The target was a HutD-family protein from Sphingomonadaceae. The site on it combined a loop rich in proline and glycine, ending in two aspartates, with neighboring strands and loops bearing hydrophobic and charged side chains.

Target sequence: MSVVRVIRHSDCPEIAWKNGGGTTREIAVFPPGAGIDDFLWRLSMARVETAGPFSAFGGVNRVLTVLEGKLELRGRDFATELDGDSLPFAFDGGADVTGSPLHGPVLDLNAMARRSQYDIEVRRVGTGDTVICKGTTLLFALARQAVGDVVLDYRDCAEIDAPIAATGGALSIYATPRQAG

The starting binder was an antibody Fv: VH: DVQLQESGPSLVKPSQTLSLTCSVTGDSITYFSWSWIRKFPGNRLEYMGYVSYTGGTYYNPSLKSRISITRDTSKNQYYLDLNSVTTEDTATYYCANGSSAYWGQGTLVTVSA VL: DIVLTQSPATLSVTPGNSVSLSCRASQSVLQVLHWYQQKSHESPRLLIKYTSELESGIPSRFRGRGRGTRFRLSINSVETEDFGMYFCQQMSDEPFTFGGGTKLEIK

Residues are numbered sequentially along each chain, not by an antibody scheme; binder residues are marked VH or VL. All structures and binding changes here came from a model's prediction of each variant's interface, not from measurement.

## Round 1: VH 27, 32, 50 and VL 91

VH aspartate 27 to glutamate, phenylalanine 32 to tyrosine and tyrosine 50 to leucine, with VL methionine 91 to phenylalanine, were predicted to bind far worse. Originally, VH Asp27 formed a salt bridge with target Lys18, VH Phe32 touched target Ile36, and VH Tyr50 lay against target Gly33. Glycine exposes backbone that a flat ring can cover, perhaps better than branched leucine. The variant could not be placed reliably, however, leaving the cause uncertain.

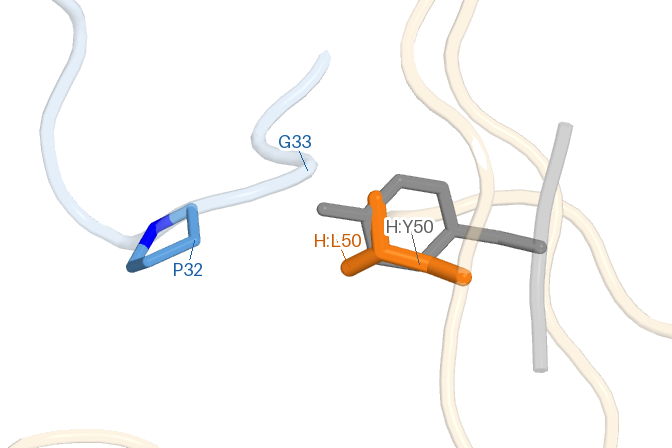
VH tyrosine 50 to leucine, with the old side chain gray, the new one orange, and target Pro32 and Gly33 blue. In every panel, a dashed line is a polar contact in that particular model; the text goes by what most predictions agree on, which may be fewer bonds.

## Round 2: VH 31, 54 and VL 50, 92

The modelled interaction got much weaker with VH tyrosine 31 to leucine and threonine 54 to asparagine, plus VL tyrosine 50 to isoleucine and serine 92 to alanine. The two VH residues had touched target Lys18 and Pro13, respectively. VL Tyr50 had contacted target Pro31 and Leu40 while hydrogen-bonding to the Asp38 backbone, a double role isoleucine cannot fill. No dependable binding geometry emerged.

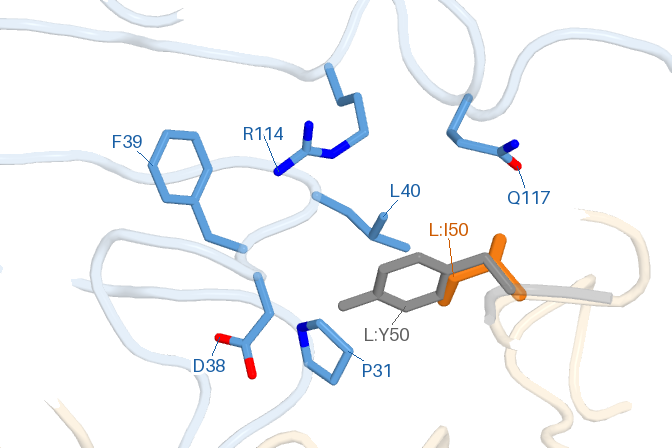
VL tyrosine 50 to isoleucine, near target Pro31, Asp38 and Leu40.

## Round 3: VH 31 and VL 50, 96

Combining VH tyrosine 31 to histidine with VL tyrosine 50 to glutamine and phenylalanine 96 to tyrosine was computed to be highly unfavorable. The complex again became uncertain. Glutamine can hydrogen-bond but lacks a ring's broad surface, which may matter at VL 50. Disturbing VH Tyr31 beside target Lys18, or VL Phe96 beside target Pro32, could also have contributed.

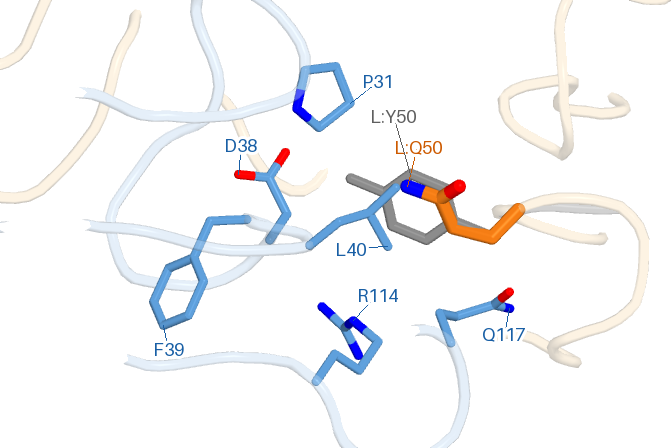
VL tyrosine 50 to glutamine, overlaid on the earlier pose near target Pro31, Asp38 and Leu40.

## Round 4: VH 32 and VL 91

VH phenylalanine 32 to tyrosine and VL methionine 91 to leucine were expected to help. VH Tyr32 still met target Ile36, and VL Leu91, like methionine, only grazed target Pro31 and Pro32. Elsewhere, VL Tyr50 gained contact with target Arg114 and a backbone hydrogen bond with Gln117, while VL Leu30 lost target Phe30. The benefit may therefore have come from a small resettling of the interface. Both mutations were kept in the best design so far.

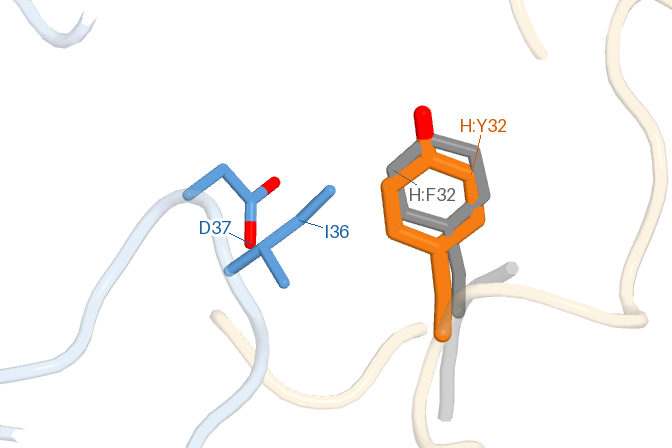
VH phenylalanine 32 to tyrosine, beside target Ile36 and Asp37.

## Round 5: VH 50 and 53

With VH tyrosine 50 to asparagine and tyrosine 53 to tryptophan, the design was predicted to bind much worse. VH Tyr53, in CDR-H2, had rested against target Ile15 and Glu26 and hydrogen-bonded to Glu26 and Arg42. Tryptophan is bulkier and lacks the hydroxyl that can both donate and accept such bonds. The ring over target Gly33 was also gone, and the model found no convincing arrangement.

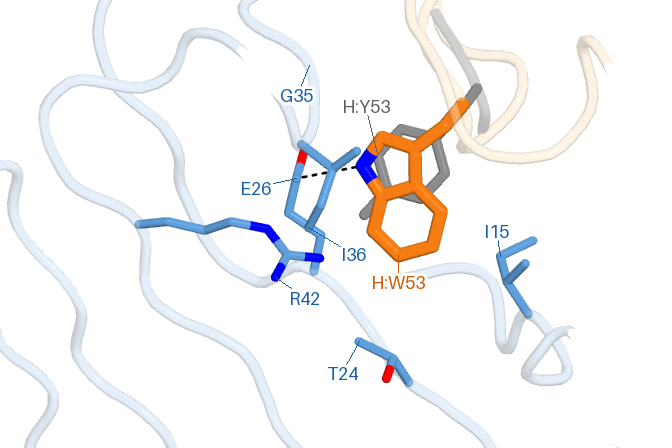
VH tyrosine 53 to tryptophan, near target Ile15, Glu26 and Arg42.

## Round 6: VH 32, 50, 53 and 99

Four VH mutations, tyrosine 32 to tryptophan, tyrosine 50 to arginine, tyrosine 53 to glycine and serine 99 to aspartate, were expected to hurt severely. Both CDR-H2 rings disappeared. VH Ser99 had contacted target Asp38 and made a backbone hydrogen bond with it, so aspartate there risked repulsion. Without a trustworthy structure, these explanations remained tentative.

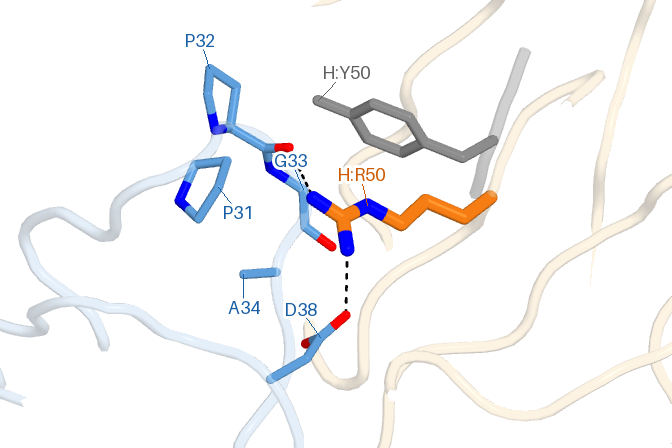
VH tyrosine 50 to arginine, near target Pro32, Gly33 and Ala34.

## Round 7: VH 50, 98 and VL 52, 53

VH tyrosine 50 to methionine and glycine 98 to asparagine, alongside VL serine 52 to alanine and glutamate 53 to aspartate, made the modelled interaction far weaker. VH Met50 still touched target Gly33, but VH Tyr31 lost target Ile15 and VH Tyr32 lost target Ile36. VL Asp53 kept a hydrogen bond to target Gln117 while losing the Arg114 salt bridge and the Ser116 bond, plausibly because aspartate is one carbon shorter. The other two positions made marginal contacts at most.

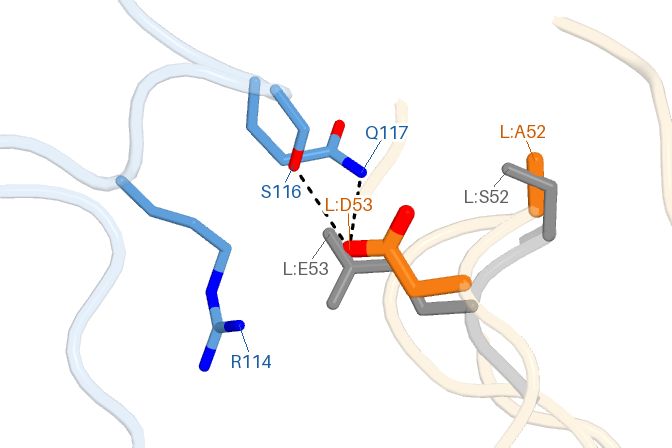
VL glutamate 53 to aspartate and serine 52 to alanine, near target Arg114, Ser116 and Gln117.

## Round 8: VH 31, 53, 99 and VL 49

Changing VH tyrosine 31 to leucine, tyrosine 53 to leucine and serine 99 to leucine, together with VL lysine 49 to tryptophan, was computed to be strongly unfavorable. Framework VL Lys49 had sat near the like-charged target Arg114. Any relief from removing that charge was apparently outweighed, perhaps because leucine could not reproduce VH Tyr53's bonds to target Glu26 and Arg42. The variant's placement was unresolved.

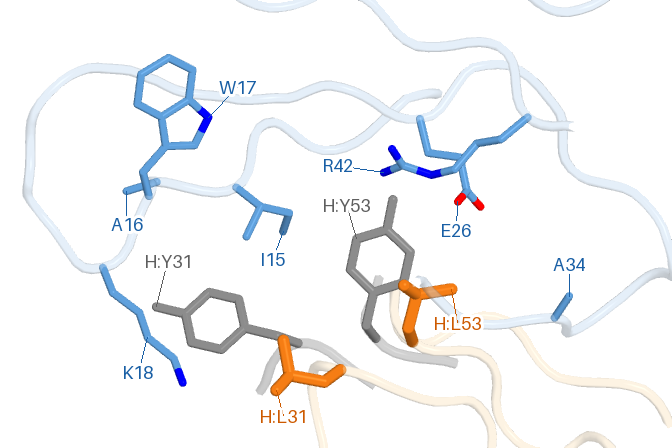
VH tyrosine 53 to leucine and tyrosine 31 to leucine, near target Ile15, Lys18, Glu26 and Arg42.

## Round 9: VH 50, 98 and VL 50

A variant carrying VH tyrosine 50 to glutamate, VH glycine 98 to aspartate and VL tyrosine 50 to glycine was predicted to bind far worse. It removed the rings covering target Gly33, Pro31 and Leu40 and added acids near an already acidic loop. Either change might explain why no credible complex formed in the model.

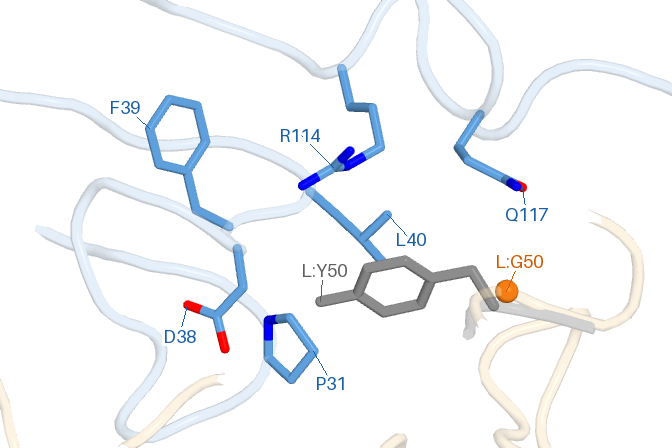
VL tyrosine 50 to glycine, overlaid on the earlier pose near target Pro31, Leu40 and Arg114.

## Round 10: VH 99, 101 and VL 31, 92

The modelled interaction got stronger with VH serine 99 to glutamine and alanine 101 to lysine, plus VL glutamine 31 to methionine and serine 92 to tyrosine. VL Tyr92 settled against target Phe30, which serine had only brushed. VL Met31 traded hydrogen bonds with target Gln117 for contact with Tyr118. VH Gln99 reached target Ala34 but lost the backbone bond with Asp38, and VH Lys101 made no consistent contact. Better coverage of the target's aromatic rings was a plausible cause, though none was isolated. All four mutations went forward.

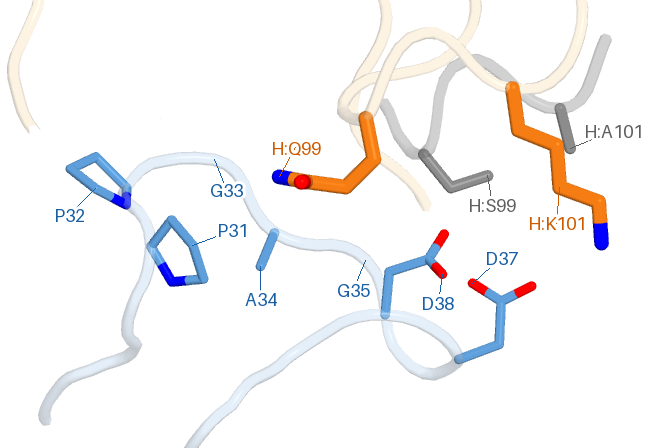
VH serine 99 to glutamine and alanine 101 to lysine, near target Ala34, Asp37 and Asp38.

## Round 11: VH 99 and VL 30

VH glutamine 99 to serine with VL leucine 30 to glutamate was expected to hurt. VH Ser99 recovered its backbone bond with target Asp38 but gave up Ala34. VL Glu30 hydrogen-bonded to target Tyr118, where leucine had made only faint contact. Meanwhile, framework VL Arg67 lost its bond to the target Arg178 backbone. New hydrogen bonds did not ensure a gain, and the pair was dropped.

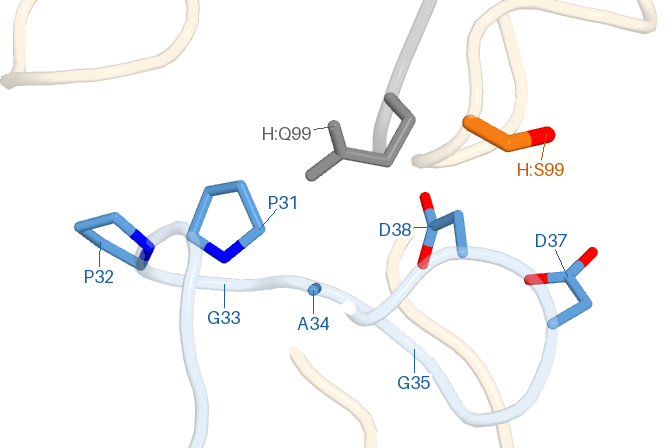
VH glutamine 99 to serine, near target Ala34 and Asp38.

## Round 12: VH 97 and VL 49

VH asparagine 97 to serine and VL lysine 49 to tryptophan were computed to be roughly neutral. Neither residue at VH 97 engaged the target consistently. VL Trp49 removed the like-charge pairing and touched target Asp38 and Arg114, but VL Tyr50 lost its contact with that arginine and VL Glu53 lost its salt bridge. These effects may have cancelled, and neither mutation was retained.

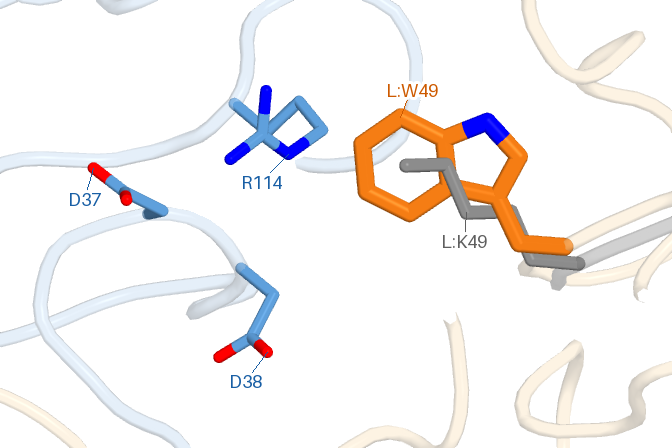
VL lysine 49 to tryptophan, beside target Asp38 and Arg114.

## Round 13: VH 98, 99 and 100

Three CDR-H3 mutations, VH glycine 98 to asparagine, glutamine 99 to serine and serine 100 to glycine, were predicted to bind better. VH Asn98 hydrogen-bonded to the target Gly33 backbone, and VH Ser99 now bonded with both target Asp37 and Asp38. VH Gly100 made no steady contact but may have let the loop adjust. VH Tyr53 gained target Ile36, while VH Tyr31 and Thr54 lost target Ile15 and Pro13. Asn98 and Ser99 had each appeared in unfavorable variants, suggesting that context mattered. This became the best design so far.

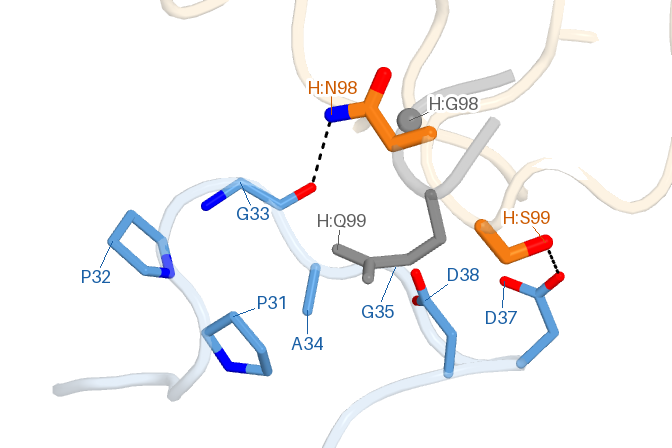
VH glutamine 99 to serine and glycine 98 to asparagine, near target Gly33, Asp37 and Asp38.

## Round 14: VL 30 and 51

VL leucine 30 to glutamate and threonine 51 to alanine left the modelled interaction about the same. VL Glu30 again hydrogen-bonded to target Tyr118, but VL Tyr50 lost its backbone bond with target Gln117, possibly an even trade. VL 51 had no lasting target contact either way. The pair was not kept.

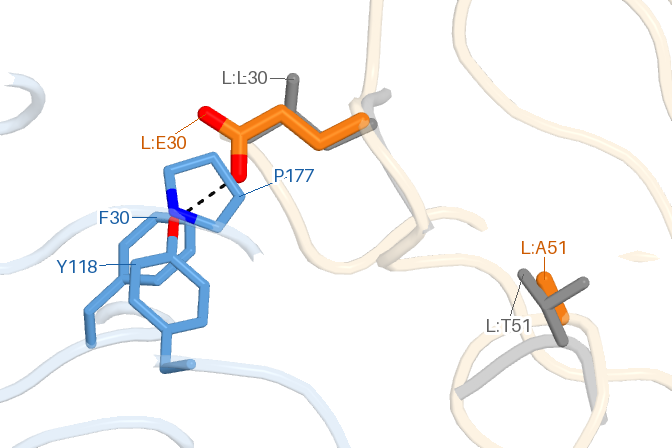
VL leucine 30 to glutamate and threonine 51 to alanine, near target Phe30, Tyr118 and Pro177.

## The resulting design

The overall best came from round 13 and was predicted to bind far better than the start, with a confidently modelled interface. It carried VH Tyr32, Asn98, Gly100 and Lys101, and VL Met31, Leu91 and Tyr92.

Final sequence: VH: DVQLQESGPSLVKPSQTLSLTCSVTGDSITYYSWSWIRKFPGNRLEYMGYVSYTGGTYYNPSLKSRISITRDTSKNQYYLDLNSVTTEDTATYYCANNSGKYWGQGTLVTVSA VL: DIVLTQSPATLSVTPGNSVSLSCRASQSVLMVLHWYQQKSHESPRLLIKYTSELESGIPSRFRGRGRGTRFRLSINSVETEDFGMYFCQQLYDEPFTFGGGTKLEIK

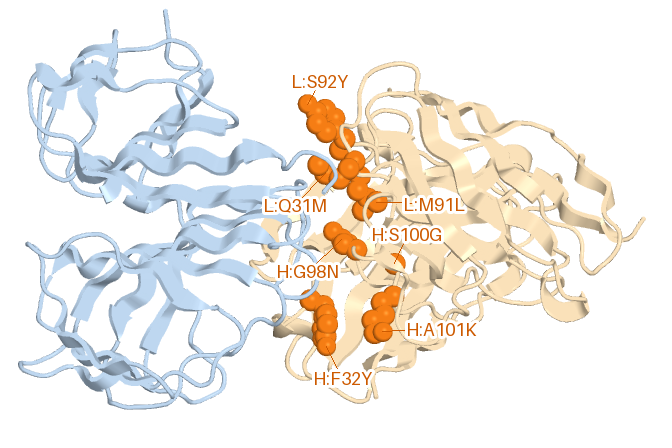
The whole final complex, with the target pale blue, the binder pale orange and side chains differing from the start as orange spheres.

## What this target wants

The predictions favored three tyrosines: VH Tyr50 over target Gly33, VH Tyr53 bonding to target Glu26 and Arg42, and VL Tyr50 spanning target Pro31, Leu40 and the Asp38 backbone. Every large predicted loss replaced at least one, although always alongside other mutations.

Around them, the favored combinations offered small polar residues at VH 98 and 99 for target Gly33, Asp37 and Asp38, an aromatic ring at VL 92 for target Phe30, and a hydrophobic side chain at VL 31 for target Tyr118. Glutamate at VL 53 reached target Arg114 where aspartate did not.

The predictions argued against replacing those tyrosines and, more tentatively, against acids in CDR-H3 facing the target's aspartates. Extra contacts at VL 30 or 49 brought no computed gain when neighboring interactions were lost.